The target is a DUF2470 domain-containing protein from Entotheonella, and its binding site is a mostly helical surface.

Target sequence: MTDNRFDPETERYMVDYMNQNHSASVYWYARTYGDLWDAENASMLSIDKEGMELNVEMPDGERQIRIVFDHVLEDDDDAQSTLIEMSMKAREIIMNRAEQRRQEAG

The starting design is a 75-residue minibinder: SNPWVDDLLDLILEYIEKKSDSSSEEVVRKYENELYSQYEAFKAAMEEADPEEQPELEVEFVDKMIDIFERFKAQ

A model of the two together, with the target as the first chain:
């Protein structure tokens, strides 16, 4: 079984970094990749080379989800670039959803 | 303002600045200057824009950030 964990100190650094400085991105990951469009807030609980765990605040309570990356991360540099790319893709998902809902409404 | 836009900007800037150890200083400076230039133009446009115009300006700025990031990565 492949060990796809980051070193614990590196993982904590990335989790704290995202929660302290990039909570908006984490929020949108939950809404888009987690398909939790009613989410009110989100935070990162953990990250490994295959994905990340988020705590998501929903109107009816909290839940934990896992978001899987589209590749196995090579290192923390690949993690950083992947999180940027995921924020970019989340924008496309948001825009496509808004367009679809506008067309359905009328 | 849209906190997601500011957050993406900071992620990209932080990525570029981290690469200053492994990329030439000239390349890093080129892309940082381009990003800051687009950000200043975006801020100026947003300050003068009506609320109805602001979403389109954000879309345009985000597209420029994506282009800058992708070109930097291709270096």
């Amino acid at each position: 079984m492949t060990d796809n964990r980051f070193d614990p100190e590196t993982e904590r650094y990335m989790v704290d970094y995202m929660n302290q400085n990039h909570s908006a991105s984490v929020y949108w990951y939950a809404r888009t990749y987690g398909d939790l469009w009613d989410a009110e807030n989100a935070s990162m609980l953990s990250i490994d080379k295959e994905g990340m765990e988020l705590n998501v605040e929903m109107p009816d309570g909290e839940r934990q989800i896992r978001i899987v990356f589209d590749h196995v991360l090579e290192d923390d540099d690949d993690a950083q670039s992947t999180l940027i790319e995921m924020s970019m893709k989340a924008r496309e998902i948001i825009m496509n959803r808004a367009e679809q809902r506008r067309q359905e409404a009328g | 303002s849209n906190p997601w836009v500011d957050d993406l900007l900071d992620l990209i800037l932080e990525y570029i600045e981290k690469k200053s150890d492994s990329s030439s200083e000239e390349v890093v400076r080129k892309y940082e200057n381009e990003l800051y230039s687009q950000y200043e133009a975006f801020k100026a446009a947003m300050e003068e824009a009506d609320p109805e115009e602001q979403p389109e300006l954000e879309v345009e700025f985000v597209d420029k950030m994506i282009d800058i990031f992708e070109r930097f990565k291709a270096q």

The site includes the target's hydrophobic Trp28, Ile84 and Met88, its polar His22 and Ser25, and its acidic Asp76, Asp77 and Glu85. The binder meets them with its first and third helices. Every structure here, and every gain, loss or tie in binding, is computed rather than measured. Each round makes its swaps in the working design, the best so far, and is judged against it.

Round 1 changes aspartate 7 to serine and phenylalanine 69 to leucine. Asp7, in the first helix, hydrogen-bonds to target His22 and Ser25 and touches Ala24. Phe69, in the third, rests on target Ser81, Ile84, Glu85 and Met88. Predicted binding with these swaps worsens sharply. No reliable pose emerges, and the effects of the two cannot be separated.

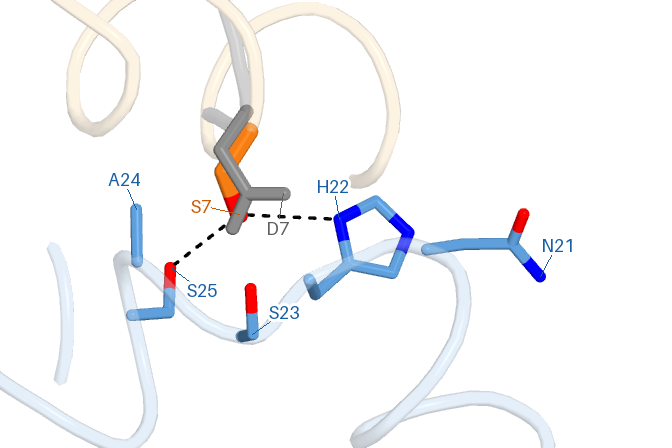
Aspartate 7 to serine near target His22 and Ser25, with the old side chain gray, the new one orange and target residues blue. Dashes in these pictures mark polar contacts in a single prediction; some don't hold up in repeat predictions, and the text doesn't count them.

Round 2 changes aspartate 7 to tyrosine and valine 59 to glutamine. Val59, in the third helix, only grazes target Arg91. The pair yields a much looser binder in the prediction, with no settled placement. A bulky ring may fit poorly where aspartate bonded, though the glutamine could contribute.

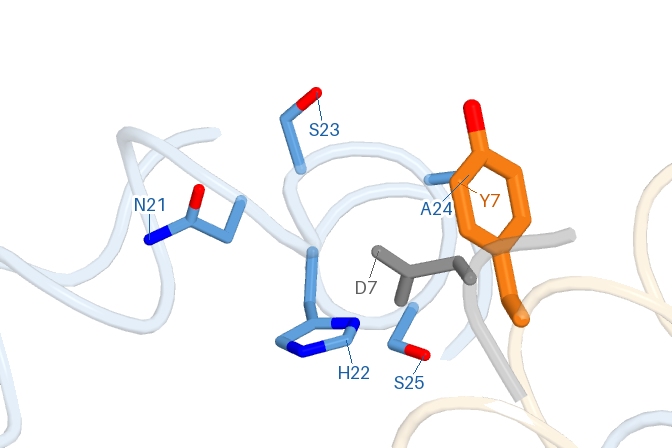
Aspartate 7 to tyrosine near target His22, Ala24 and Ser25.

Round 3 changes leucine 8 to isoleucine, where the first helix lies against target Met88. With this swap in place, the binder is predicted to bind worse. Ile8 touches target Ser87 as well as Met88, and binder Tyr15 gains a hydrogen bond to target Asp77, so the contacts do not explain the loss. Isoleucine branches near the backbone and may suit the helix less well.

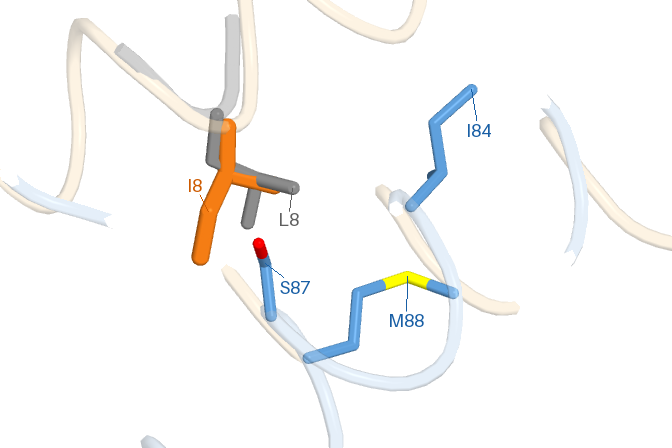
Leucine 8 to isoleucine beside target Ile84, Ser87 and Met88.

Round 4 changes isoleucine 12 to methionine in the first helix and valine 62 to isoleucine in the third. The old residues touch target Met88 and Arg91, respectively. The modelled binder grips the target far worse. Both new residues keep those partners, but binder Phe69 loses target Ser81, perhaps because the added length or bulk shifts the helices.

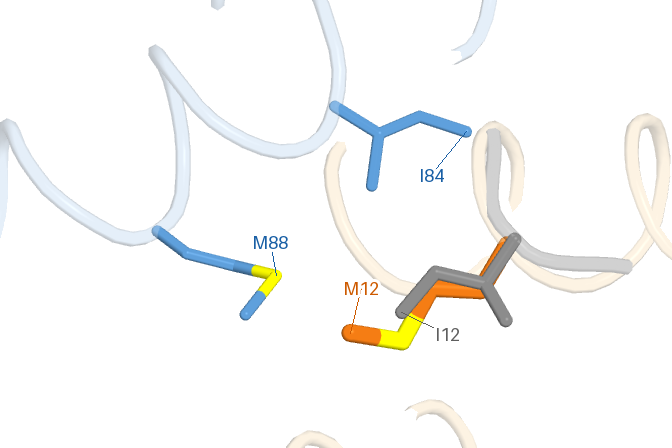
Isoleucine 12 to methionine beside target Ile84 and Met88.

Round 5 changes aspartate 7 to glutamate and isoleucine 66 to leucine. Ile66, in the third helix, leans on target Met88. These swaps are expected to lower affinity greatly. Both are chemically mild, yet they leave no dependable pose from which to read a cause.

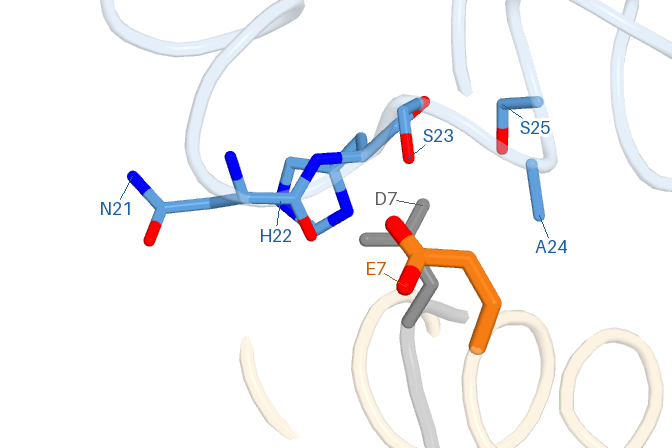
Aspartate 7 to glutamate near target His22 and Ser25.

Round 6 changes only aspartate 7 to histidine, opposite target His22 and Ser25. The mutant's computed binding is greatly diminished, and its placement is uncertain. A mostly neutral ring is probably a poor substitute for a carboxylate that accepts hydrogen bonds.

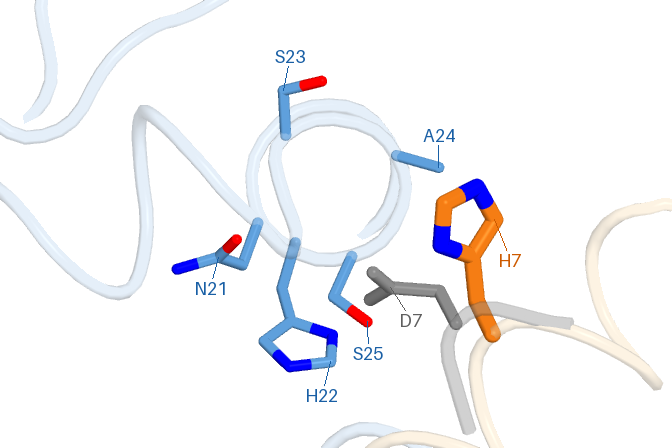
Aspartate 7 to histidine near target His22, Ala24 and Ser25.

Round 7 changes tryptophan 4 to tyrosine and lysine 18 to alanine, at opposite ends of the first helix. Trp4 lies against target Trp28, Ser87 and Arg91, while Lys18 forms a salt bridge with target Asp76 and a hydrogen bond with Gln80. Predicted binding worsens. Tyr4 retains only target Trp28, and Ala18 scarcely reaches target Gln80. Either the lost packing or the lost polar bonds could be responsible.

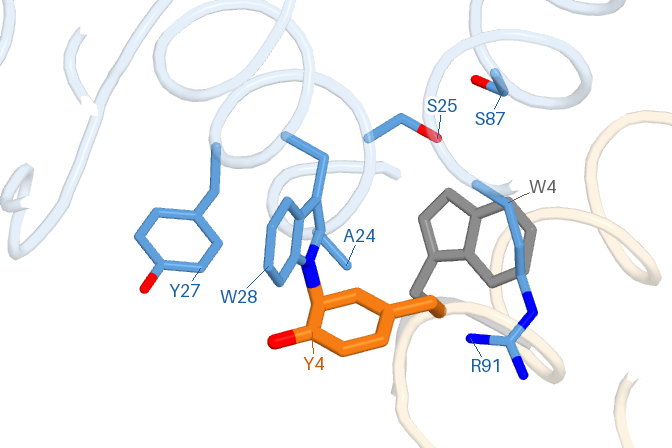
Tryptophan 4 to tyrosine beside target Trp28, Ser87 and Arg91.

Round 8 changes aspartate 7 to glutamate alone, lengthening the acid that bonds to target His22 and Ser25. Applied to this binder, the swap yields far looser predicted binding and no trustworthy pose. The charge is unchanged, so the extra length seems hard to accommodate in this working design.

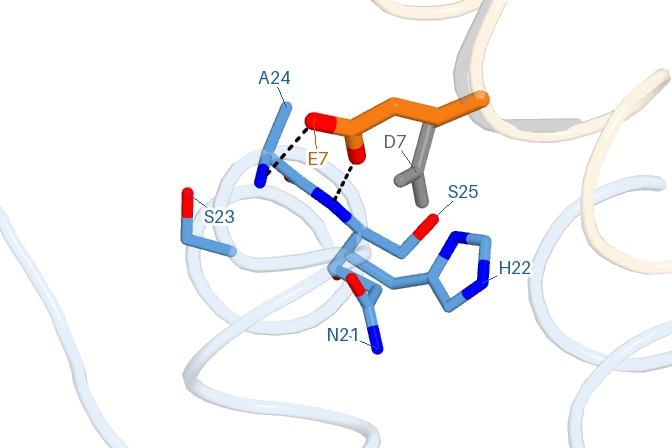
Aspartate 7 to glutamate beside target Asn21 through Ser25.

Round 9 changes asparagine 2 to glutamate and phenylalanine 69 to leucine. Asn2 sits in a loop with no lasting target contact, whereas Phe69 covers the patch around target Ile84. With both in place, the binder is predicted to bind far worse, and its pose is unresolved. Losing the broad ring is the likelier cause, although it is not tested alone.

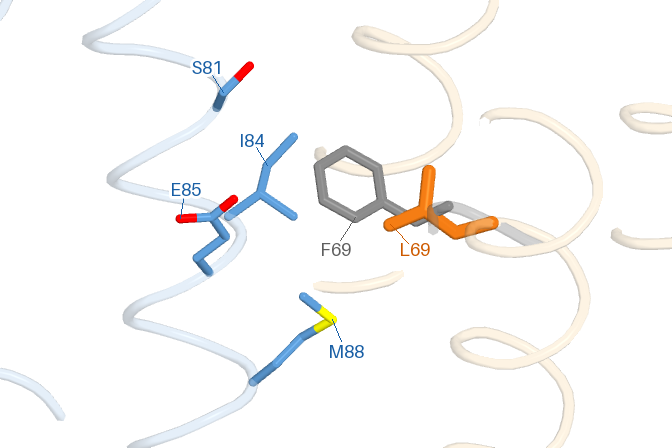
Phenylalanine 69 to leucine beside target Ser81, Ile84, Glu85 and Met88.

Round 10 changes lysine 18 to arginine, opposite target Asp76 and Gln80. The modelled binder grips about the same. Arg18 keeps the salt bridge and hydrogen bond and also rests against target Gln80, suggesting that either long, positive side chain serves. The working design keeps lysine.

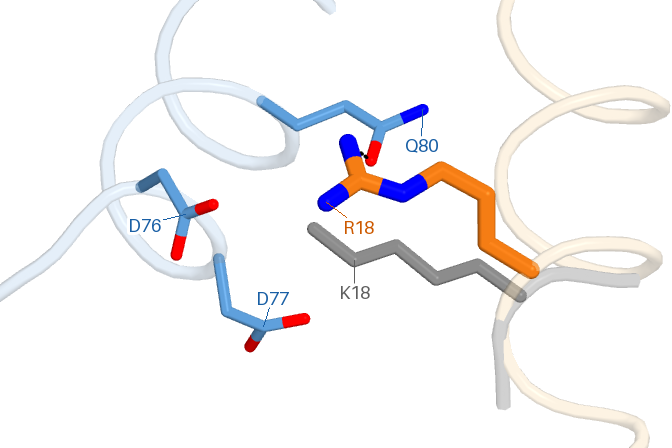
Lysine 18 to arginine near target Asp76, Asp77 and Gln80.

Round 11 changes tyrosine 15 to leucine and isoleucine 66 to leucine. Tyr15, in the first helix, spans target Gln80, Ser81 and Ile84, and Ile66 meets target Met88. The swaps are expected to lower affinity steeply, and no convincing pose remains. Leucine may cover the tyrosine's patch poorly, but position 66 could share the blame.

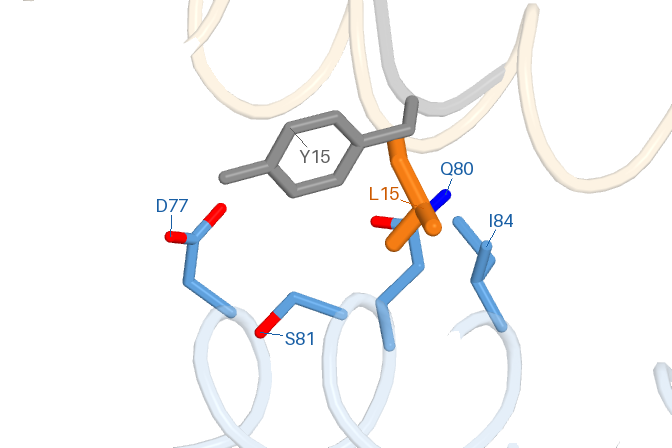
Tyrosine 15 to leucine, laid onto the earlier design's pose, near target Gln80, Ser81 and Ile84.

Round 12 changes isoleucine 66 to methionine, against target Met88. Computed binding is preserved in this mutant. Met66 keeps that contact, and binder Tyr15 gains a hydrogen bond to target Asp77. A flexible chain apparently packs adequately here, but the swap is not carried forward.

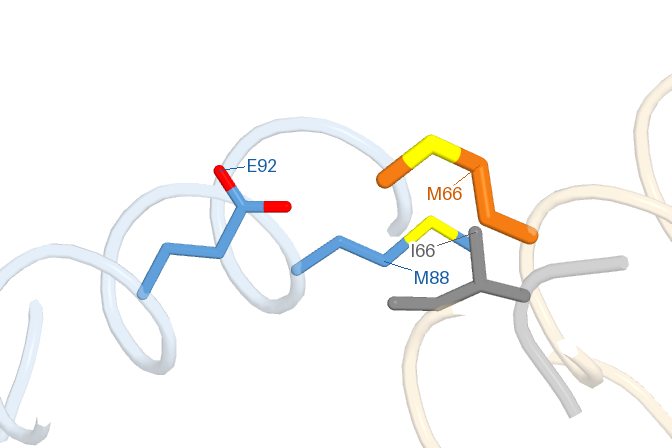
Isoleucine 66 to methionine near target Met88 and Glu92.

Round 13 changes tryptophan 4 to isoleucine, replacing the ring that touches target Trp28, Ser87 and Arg91. Predicted binding improves greatly, and this becomes the working design. Ile4 keeps target Trp28 and Arg91 but gives up Ser87, while binder Asp7 loses its hydrogen bond to the backbone of target Ser25. The contacts alone do not explain the gain, though a slimmer, nonaromatic chain may settle more easily here.

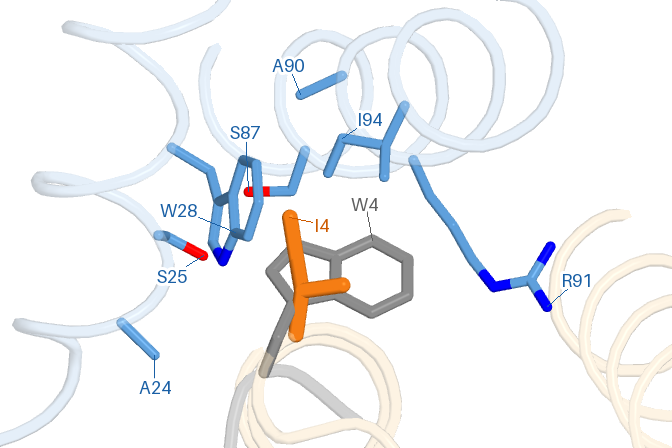
Tryptophan 4 to isoleucine among target Trp28, Ser87, Arg91 and Ile94.

Round 14 changes aspartate 63 to serine, at a third-helix position with no persistent target contact. The swap yields a looser binder in the prediction. Ser63 makes no lasting contact either, so the cause may be indirect, such as altered charge or helix stability.

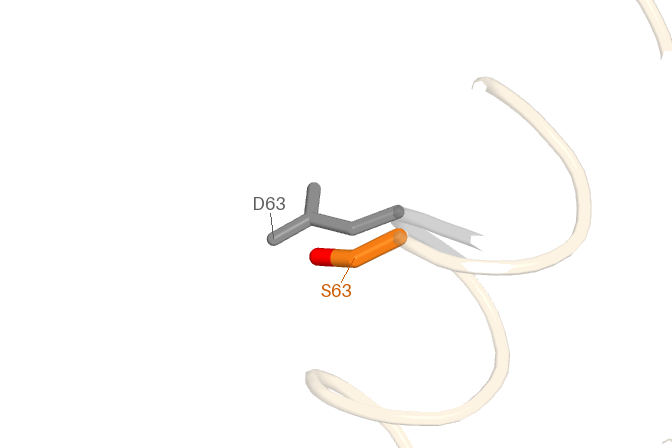
Aspartate 63 to serine, with no target residue close enough to draw.

Round 15 changes valine 62 to alanine and isoleucine 66 to lysine, which touch target Arg91 and Met88, respectively. With these in place, the binder is predicted to bind better, and both join Ile4 in the working design. Each keeps its partner. Lysine's hydrocarbon stem can pack against methionine, and its charge may suit nearby target Glu92, though no salt bridge appears. Neither swap can be credited alone.

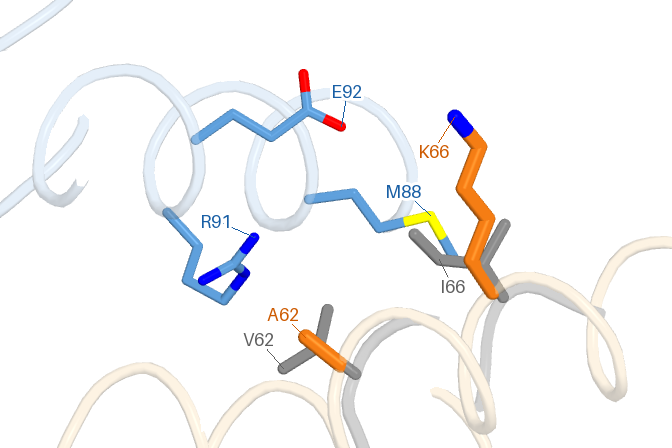
Isoleucine 66 to lysine and valine 62 to alanine near target Met88, Arg91 and Glu92.

Round 16 changes aspartate 7 to glutamate and phenylalanine 69 to leucine. Asp7 still bonds to target His22 and Ser25, and Phe69 now covers target Ser81, Ile84 and Met88. The modelled binder grips far worse. Glu7 keeps the hydrogen bonds and reaches target Trp28, but Leu69 merely brushes target Ile84. Binder Tyr15 also loses target Ser81, and binder Asp63 comes near the like-charged target Glu92. The missing ring again seems the likelier cause.

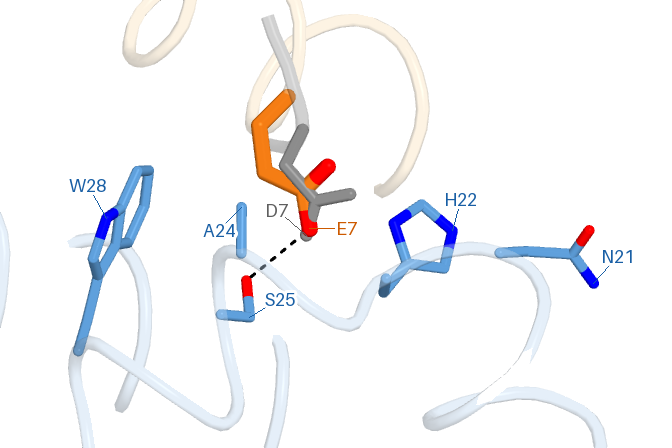
Aspartate 7 to glutamate near target His22, Ser25 and Trp28.

Round 17 changes aspartate 7 to glutamine, offering target His22 and Ser25 a neutral amide. This is expected to lower affinity severely. Gln7 bonds to target His22 and the backbone of Ser25 but loses the bond to that serine's side chain, which suggests that the carboxylate matters.

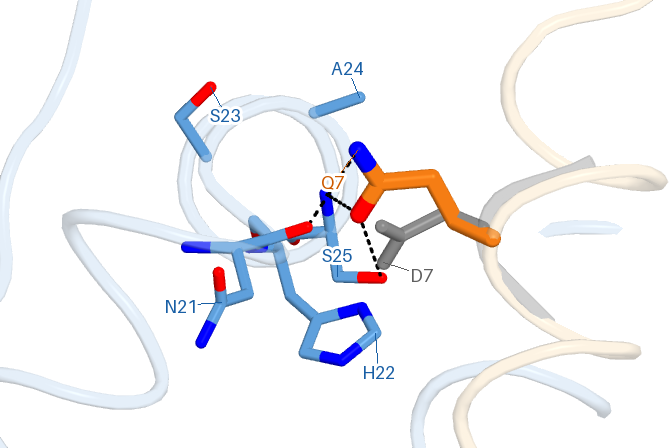
Aspartate 7 to glutamine near target His22, Ala24 and Ser25.

Round 18 changes proline 55 to glutamine and lysine 66 to phenylalanine, both in the third helix. Pro55 skims target Met95, and Lys66 lies on target Met88. The mutant's computed binding is diminished. Gln55 finds no steady partner, while Phe66 touches target Glu85 and Met88. That methionine gains contact with binder Ala62 but loses binder Phe69, so the new ring may disturb existing packing.

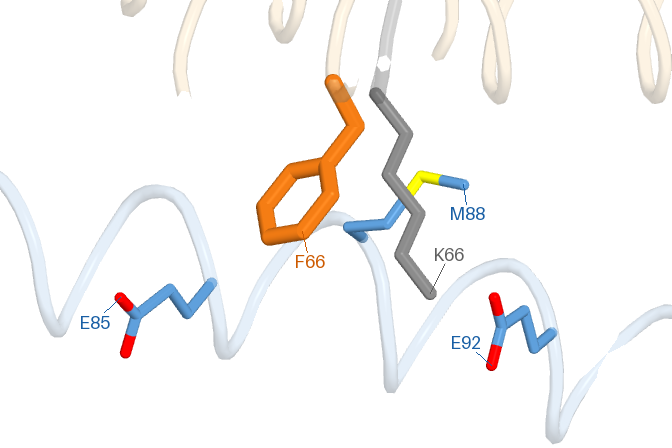
Lysine 66 to phenylalanine beside target Glu85, Met88 and Glu92.

Round 19 changes isoleucine 4 to methionine and aspartate 7 to glutamate. Ile4 touches target Trp28 and Arg91, and Asp7 bonds to target His22 and Ser25. Predicted binding improves, and both swaps are kept. Met4 retains its partners and extends to target Ile94 and Met95, while Glu7 holds the hydrogen bonds and adds target Trp28. The gain comes although binder Ala62 loses target Arg91 and binder Asp63 approaches target Glu92.

Neither swap is isolated here, but glutamate, so costly in round 8, is now accommodated. The binder's bulky Trp4 may have denied it room beside target Trp28, though positions 62 and 66 have also changed since then.

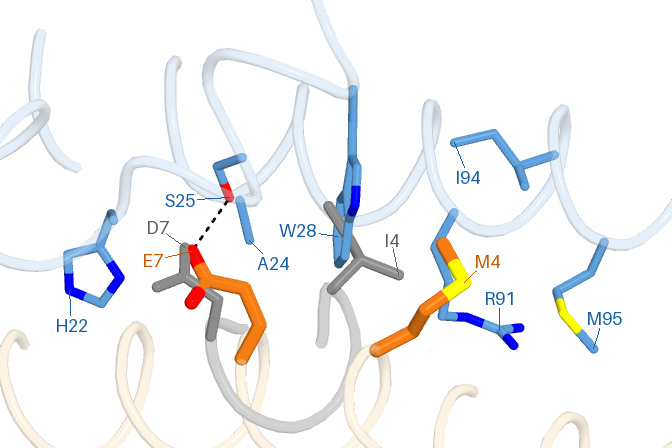
Aspartate 7 to glutamate and isoleucine 4 to methionine among target His22, Ser25, Trp28, Ile94 and Met95.

This design, carrying Met4, Glu7, Ala62 and Lys66, is the best overall. Its interface is modelled with confidence, and it is predicted to bind far better than the start.

Final sequence: SNPMVDELLDLILEYIEKKSDSSSEEVVRKYENELYSQYEAFKAAMEEADPEEQPELEVEFADKMKDIFERFKAQ

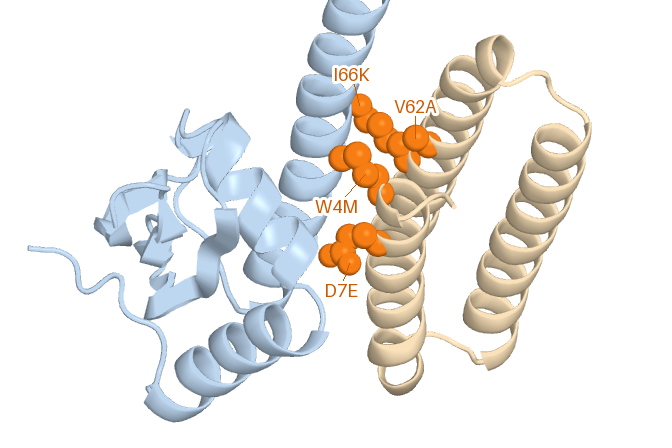
The final complex, with the target pale blue, the binder pale orange and side chains that differ from the start as orange spheres.

Against this target, the predictions favor a nonaromatic hydrophobic chain at binder position 4, facing target Trp28 and Arg91, and an acid at position 7, bonding to target His22 and Ser25. Whether that acid can be glutamate depends on the surrounding sequence. They also favor keeping binder Leu8, Tyr15 and Phe69 along the target helix that bears Ile84 and Met88, a long positive chain at 18 near target Gln80, and alanine at 62 together with lysine at 66. Binder Leu11 adds packing, and binder Glu14, Lys19 and Lys73 add polar bonds, though none of these is varied.

The predictions argue against a neutral residue at 7, isoleucine at 8 and serine at 63. With less certainty, since the swaps come in pairs, they also discourage trading the rings at 15 or 69 for leucine, extending the side chains at 12 and 62, and placing leucine or phenylalanine at 66.